The target is the copper chaperone PCu(A)C from Thermodesulfobacteriota, possibly a single domain of it. The site spans several strands and their neighbouring loops, and the binder is a 124-residue nanobody. All structures and outcomes here are model predictions, untested by experiment.

Target sequence: MKKTILPLILFFALARFSYAEDSIVISDAWVREVPPGTSVSAVYMTIENKGKYDDKLISMSSDVAESTELHMSKVDENGVATMEMIKILDLPRGEAVEFKPGGMHIMLIGLKESLVGKDSVKLNLKFEKSEVVEVKAPVKSTKNSGSGHHH

Starting nanobody: QVQLVESGGGLVQPGGSLRLSCAASGFTFYDYSMGWFRQDPGKEREFVAALLFVDDFPAYADSVKGRFTISRDNAKNTLYLQMNNPKPEDTAVYYCARVAPYKYDTRLSGIDYWGQGTQVTVSS

This is the structural model for those sequences.
Amino acid sequence: MKKTILPLILFFALARFSYAEDSIVISDAWVREVPPGTSVSAVYMTIENKGKYDDKLISMSSDVAESTELHMSKVDENGVATMEMIKILDLPRGEAVEFKPGGMHIMLIGLKESLVGKDSVKLNLKFEKSEVVEVKAPVKSTKNSGSGHHH
Amino acid sequence: QVQLVESGGGLVQPGGSLRLSCAASGFTFYDYSMGWFRQDPGKEREFVAALLFVDDFPAYADSVKGRFTISRDNAKNTLYLQMNNPKPEDTAVYYCARVAPYKYDTRLSGIDYWGQGTQVTVSS
Repeated sequence: MKKTILPLILFFALARFSYAEDSIVISDAWVREVPPGTSVSAVYMTIENKGKYDDKLISMSSDVAESTELHMSKVDENGVATMEMIKILDLPRGEAVEFKPGGMHIMLIGLKESLVGKDSVKLNLKFEKSEVVEVKAPVKSTKNSGSGHHH
Repeated sequence: QVQLVESGGGLVQPGGSLRLSCAASGFTFYDYSMGWFRQDPGKEREFVAALLFVDDFPAYADSVKGRFTISRDNAKNTLYLQMNNPKPEDTAVYYCARVAPYKYDTRLSGIDYWGQGTQVTVSS
């Protein structure tokens, strides 16, 4: 009787922690490689909220940068381009938000190290409701290694 | 000292091509949005094209889309405007411009440094 109660209590406690499933799915994450001496770069990804509830992205961080900001680039019908900081991004349930060149992107500001030849950058994404997500974003070169393609 | 020096202006025939260059110095070139503006006498400068920081996403005024191409060469600290199929309406002084640090826009109030300009004349 006492032996069976102890395993059951432990299973119930572990079962509760085992149900902390991520409802936020990150895909196609990458970081733009920038020339040496460049102080900023950008992170791109798709964030999908597969959960039951609306959520929000409320902050980001990375050890490679002094700070991070979410930005949106826009071009109006007259060709005027603007870039605005987004403090909080809504993540409606069942929807995906894409960060891409010419749209939304995460700025890495005050780079502490060169990204040249680095395999990946880690980011932590903090949400209003979901647990923190660690993203490992591959660094992608912005130049062709073949270099003759402009001829 | 920030400097922007345009070159490559001149006379061009309609349907021809011309390449403008802007040599930049005194700042970390890759860290900034860069653009081209143009001006007729007695008018305000108007937006032509920009490379938006940080991804070099190109933005164009509707009047030049499909005809003009903006690019930069970070090894040479040089901004380019390739002008294909120019029209007489493209005749203007062309200015290289640096957009103030991120969170700014390509409106005139968003520009913190200008070049001296280069004349482009498209024969009619």

Numbering runs sequentially along each chain, with no antibody scheme. Initially, CDR1 meets the target around Pro35 and Ser39, CDR2 reaches target Arg32 and Gly102, and CDR3 lies along target Val80 to Met83. Every mutation is in the nanobody, and the parent is the best design so far.

Problem: Assume p.Val54Thr is introduced. Is binding predicted to drop?

Solution: No, it is predicted to stay level, so the parent stands. In CDR2, Val54 packs against target Ser41 and Ala42, and its backbone hydrogen-bonds to target Arg32. Threonine trades these for a backbone bond to target Tyr44, apparently an even exchange.

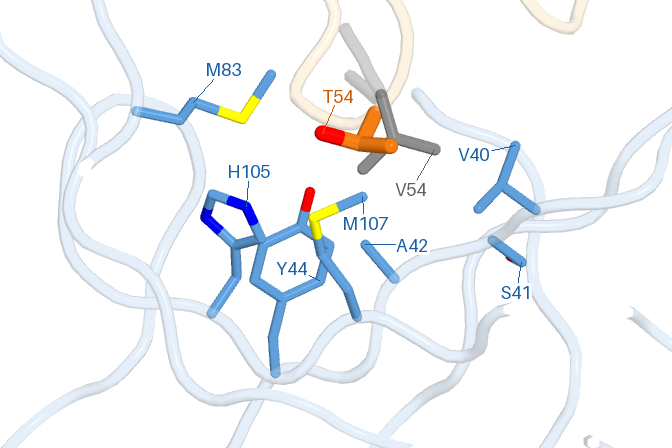
p.Val54Thr near target Ser41, Ala42 and Tyr44, with the old side chain gray, the new one orange and target residues blue. The close-ups each come from a single predicted structure, whose polar contacts are dashed; the text counts only contacts that most of the models share.

Problem: Is p.Asp56Gly + p.Thr106Gly a predicted gain or loss?

Solution: Seemingly a loss, and the variant has no reliable pose. In the parent, CDR2's Asp56 only grazes target Arg32, while CDR3's Thr106 grips target Ala81 through backbone and side chain. Two glycines may loosen the loops, but their effects cannot be separated.

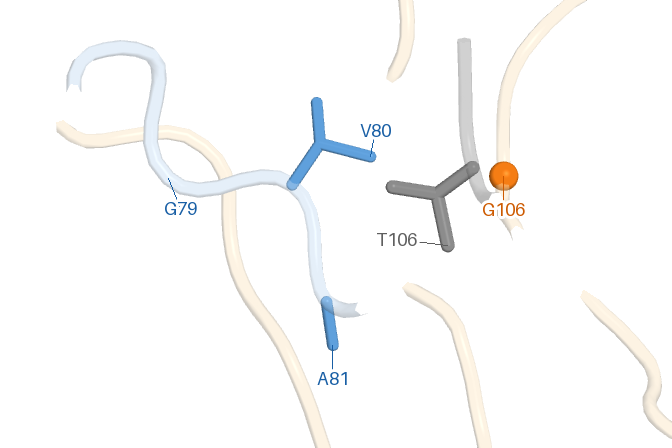
p.Thr106Gly beside target Gly79, Val80 and Ala81.

Problem: Compare p.Asp31Lys + p.Tyr104Trp with the parent: which is predicted to bind more tightly?

Solution: The parent. Its Asp31, in CDR1, hydrogen-bonds to target Ser39, and its Tyr104, in CDR3, pairs backbones with target Met83. The variant cannot be placed with confidence, so either the charge reversal or the larger ring could be responsible.

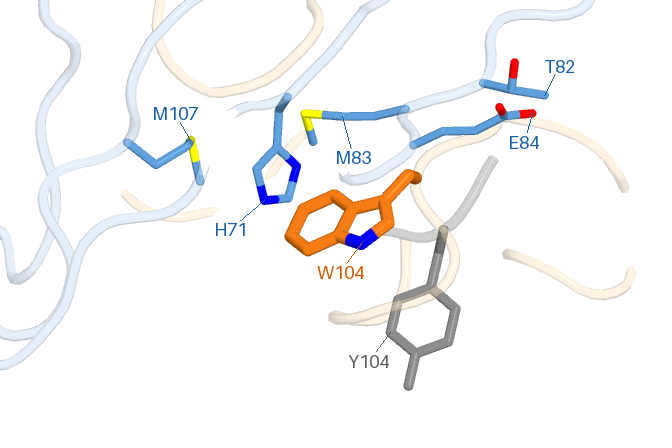
p.Tyr104Trp, laid onto the parent's pose, near target His71 and Met83.

Problem: Suppose p.Phe57Tyr is made. Does predicted binding fall?

Solution: No, it holds level and the parent stays. Phe57 in CDR2 rests on target Gly102. Tyrosine also reaches target Pro101, but its hydroxyl gains no hydrogen bond.

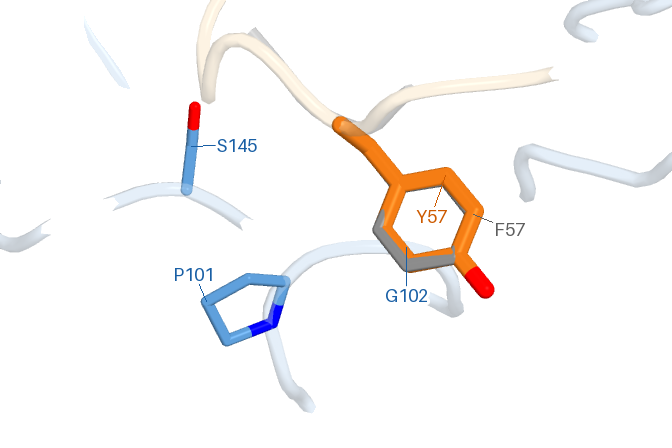
p.Phe57Tyr beside target Pro101 and Gly102.

Problem: Would you call p.Asp31Gly + p.Tyr104Phe a gain or a loss?

Solution: A predicted wash, so neither is kept. Glycine gives up the bonds to target Ser39. Phe104 retains the backbone pairing and adds packing against target His71, Met83 and Met107, which may compensate.

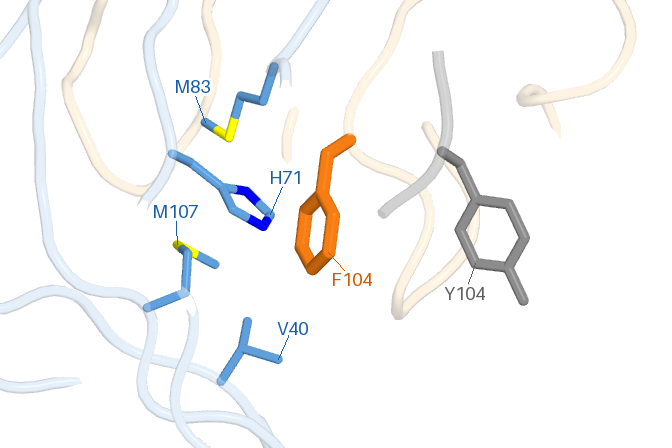
p.Tyr104Phe near target His71, Met83 and Met107, with the parent laid onto the new pose.

Problem: Which is expected to bind more tightly, p.Phe57Leu or the parent?

Solution: Neither; they look equivalent, and the parent remains. Leucine only brushes target Pro101 and Gly102, so the ring's contact with Gly102 seems dispensable in this parent.

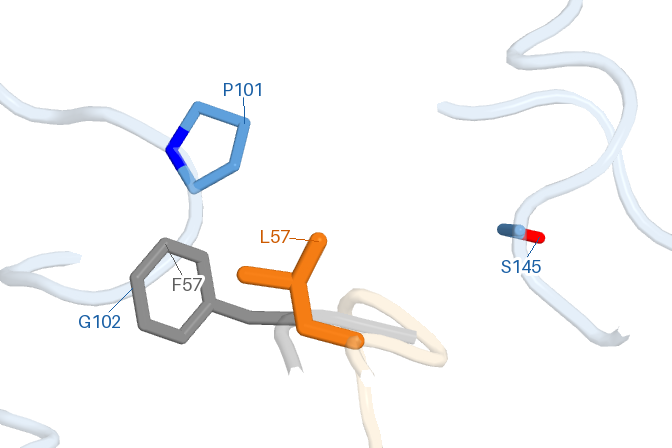
p.Phe57Leu beside target Pro101 and Gly102.

Problem: Assume p.Tyr30Ser + p.Tyr104Leu is introduced. Is binding predicted to drop?

Solution: No, it is predicted to rise, giving a new parent. In CDR1, Ser30 replaces tyrosine's hydrogen bond to target Arg32 with one to target Thr38, still touching target Pro35. Leu104 keeps the backbone pairing and adds packing on target Ala81 and Thr82. Smaller residues may seat both loops better, though neither earns the credit alone.

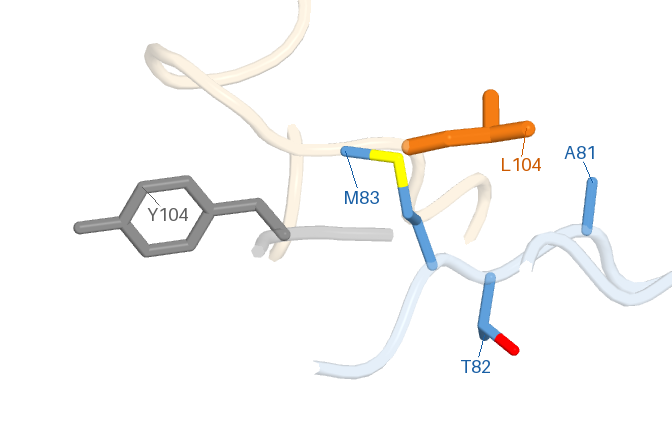
p.Tyr104Leu along target Ala81, Thr82 and Met83, with the earlier binder laid onto the new pose.

Problem: Does p.Phe53Asp look like a gain or a loss?

Solution: A predicted loss. Phe53 in CDR2 lies against target Val40, Met83 and Met107, its backbone bonded to target Arg32. Of these, aspartate keeps only Met83. It gains a hydrogen bond to target His105, probably too little to repay placing a charge in a greasy patch.

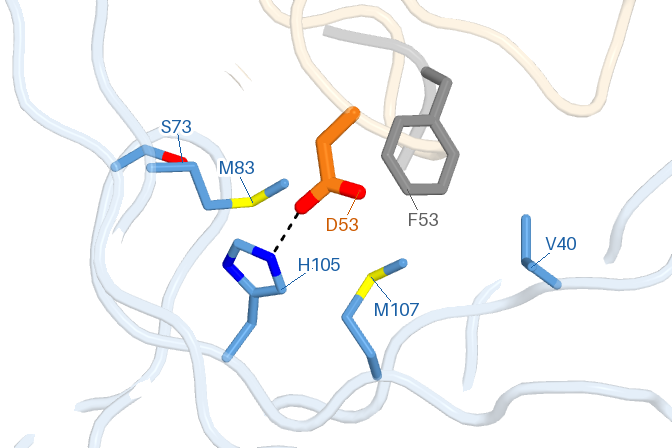
p.Phe53Asp among target Val40, Met83, His105 and Met107.

Problem: Compare p.Phe57Leu with the current parent: which has the tighter predicted binding?

Solution: The parent. Phe57 now covers target Pro101 and Gly102, whereas leucine reaches only Pro101. The same mutation was neutral earlier, suggesting that the ring's value depends on the rest of the binder.

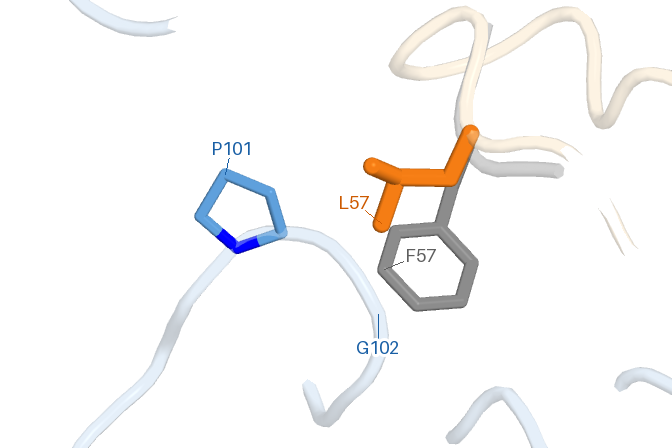
p.Phe57Leu against target Pro101 and Gly102.

Problem: Suppose p.Pro101Arg is made. Is binding expected to weaken?

Solution: No, it is expected to strengthen, and the mutation is carried forward. The binder's Pro101, in CDR3, makes no lasting contact. Arginine hydrogen-bonds to target Ser39, and the neighbouring binder Tyr102 now does too. A long hydrogen-bond donor seems well suited to reaching this serine.

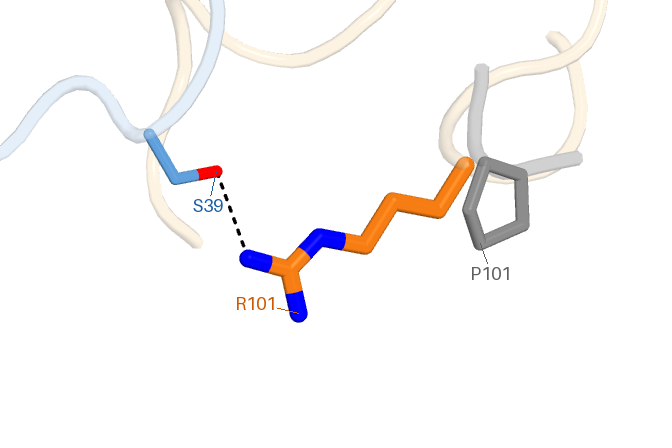
p.Pro101Arg near target Ser39.

Problem: In your view, is p.Thr106Tyr a gain or a loss?

Solution: A large predicted loss. Tyrosine touches target Ala81 but forfeits both of threonine's hydrogen bonds to it, and binder Tyr102 loses its bond to target Ser39. The ring probably keeps CDR3 from lying close to the strand.

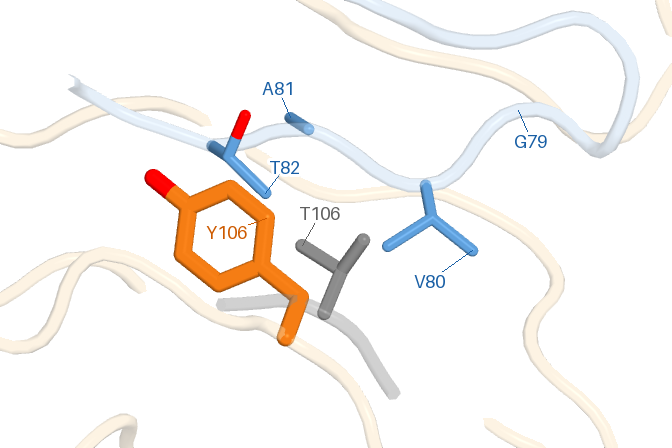
p.Thr106Tyr beside target Gly79 to Thr82.

Problem: Between p.Thr106His and the parent, which is predicted to bind more tightly?

Solution: The parent, by far. Histidine packs against target Val80 and Ala81 and still bonds to the Ala81 backbone, but the backbone-to-backbone bond disappears. Binder Leu104 also leaves target Ala81 and Thr82. Again, bulk seems to disturb the pairing.

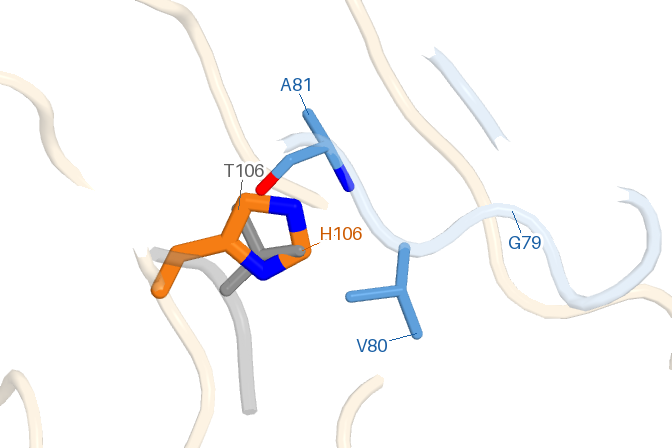
p.Thr106His beside target Val80 and Ala81.

Problem: Assume p.Leu52Asn is introduced. Does predicted binding drop?

Solution: No, it rises, and the variant becomes the parent. Leu52 in CDR2 scarcely reaches target Ser73 and Ala81. Asparagine, similar in size but polar, hydrogen-bonds to Ser73. That apparently outweighs packing lost elsewhere, on target Val75 and Met83.

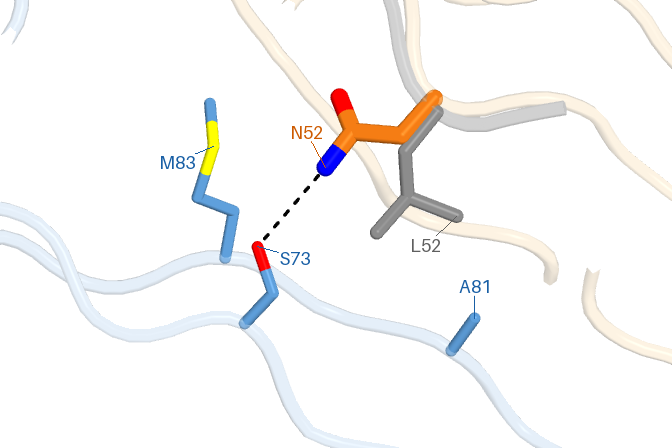
p.Leu52Asn near target Ser73 and Ala81.

Problem: Would you judge p.Asp56Thr + p.Leu104Ser a gain or a loss?

Solution: Seemingly a large loss of predicted binding. Asp56 by now forms a salt bridge with target Arg32, which neutral threonine cannot replace. Ser104 touches target Met83 but loses the backbone pairing and leucine's packing on target Ala81 and Thr82. Either mutation could account for the fall.

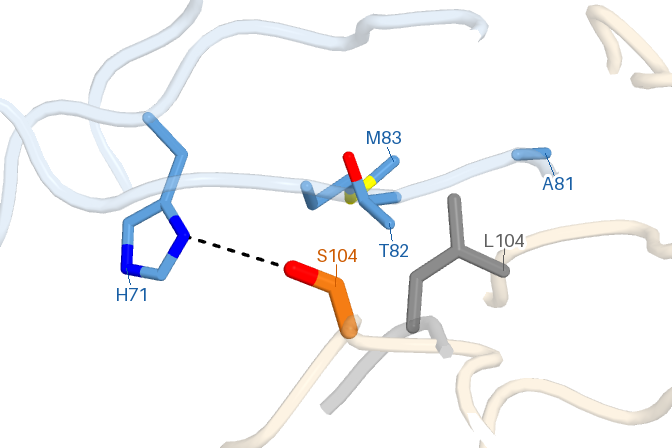
p.Leu104Ser near target Ala81, Thr82 and Met83.

Problem: Compare p.Phe53Val with the parent: which is expected to bind more tightly?

Solution: The variant, which becomes the parent. Valine keeps the backbone bond to target Arg32 but gives up the ring's packing, while binder Val54 leaves target Ala42 for Met83. The contacts do not fully explain the gain. Taken with the aspartate result, it suggests that this position can lose bulk but dislikes negative charge.

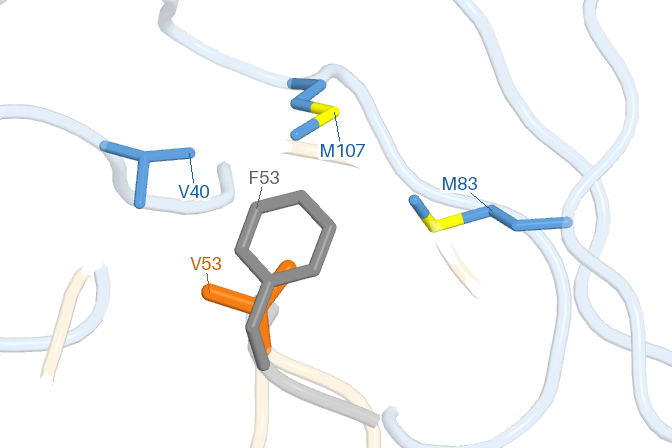
p.Phe53Val near target Val40, Met83 and Met107.

Problem: Suppose p.Tyr102Phe + p.Leu104Arg is made. Is binding predicted to drop?

Solution: Yes, sharply. Without its hydroxyl, residue 102 loses the bond to target Ser39, and its packing on target Val40 and Ile109 goes too. Arg104 gains a salt bridge to target Glu69 and a hydrogen bond to target His71, but the pose shifts and binder Val53 lets go of target Arg32. The new polar contacts apparently cannot offset these losses.

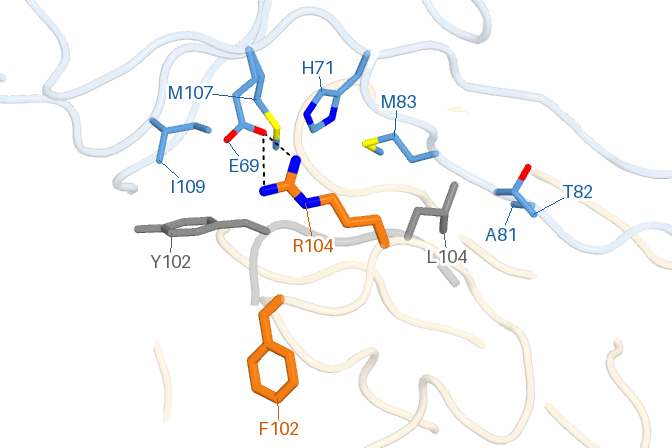
p.Tyr102Phe + p.Leu104Arg among target Glu69, His71, Met83 and Ile109.

Problem: Is p.Arg101Asp + p.Thr106Ser a gain or a loss?

Solution: A large predicted loss. Ser106 preserves threonine's contacts with target Ala81. Asp101, however, has no lasting partner, and binder Tyr102 switches from target Ser39 to Glu69. Losing both bonds to Ser39 is the likelier cause, though serine is not tried alone.

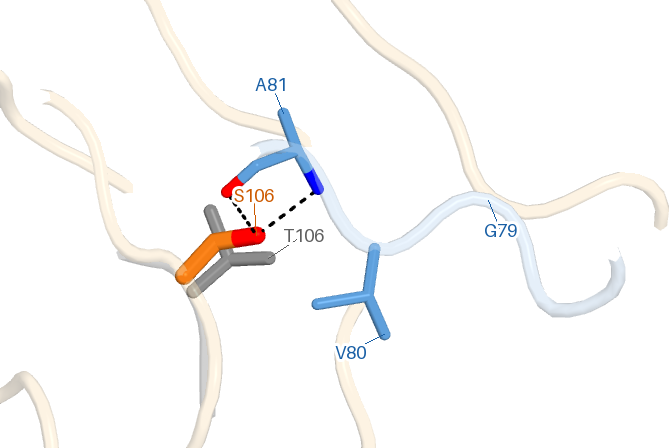
p.Thr106Ser beside target Gly79, Val80 and Ala81.

The best design carries p.Tyr30Ser + p.Leu52Asn + p.Phe53Val + p.Pro101Arg + p.Tyr104Leu. It is predicted to bind far better than the start, with a confidently modelled interface.

Final nanobody: QVQLVESGGGLVQPGGSLRLSCAASGFTFSDYSMGWFRQDPGKEREFVAALNVVDDFPAYADSVKGRFTISRDNAKNTLYLQMNNPKPEDTAVYYCARVARYKLDTRLSGIDYWGQGTQVTVSS

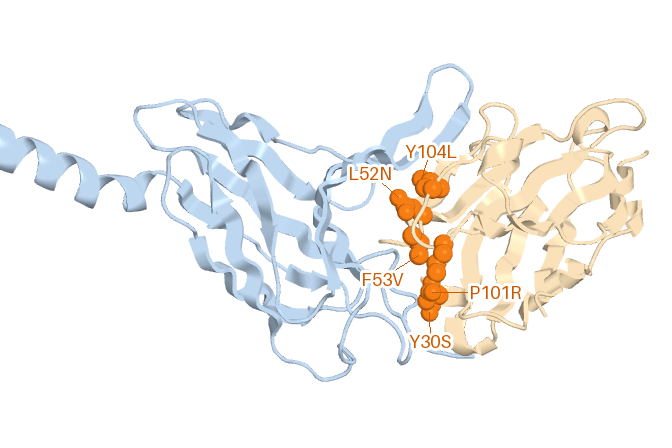
The final complex, with the target pale blue, the binder pale orange and side chains that differ from the start as orange spheres.

The predictions favor a binder whose CDR3 pairs backbones with target Ala81 and Met83, using a compact threonine at 106 and a medium-sized nonpolar residue such as leucine at 104. They favor hydrogen bonds to the target's hydroxyl groups: binder Asp31, Arg101 and Tyr102 to Ser39, binder Ser30 to Thr38, and binder Asn52 to Ser73. In CDR2, they favor valines at 53 and 54, whose backbones hold target Arg32, an aspartate at 56 to meet its charge, and an aromatic ring at 57 over target Pro101 and Gly102.

They disfavor rings at binder position 106 and aspartate at 53. With less certainty, since these mutations come in pairs, they also disfavor serine, arginine or tryptophan at 104 and removing the hydrogen-bond donors at 101 and 102.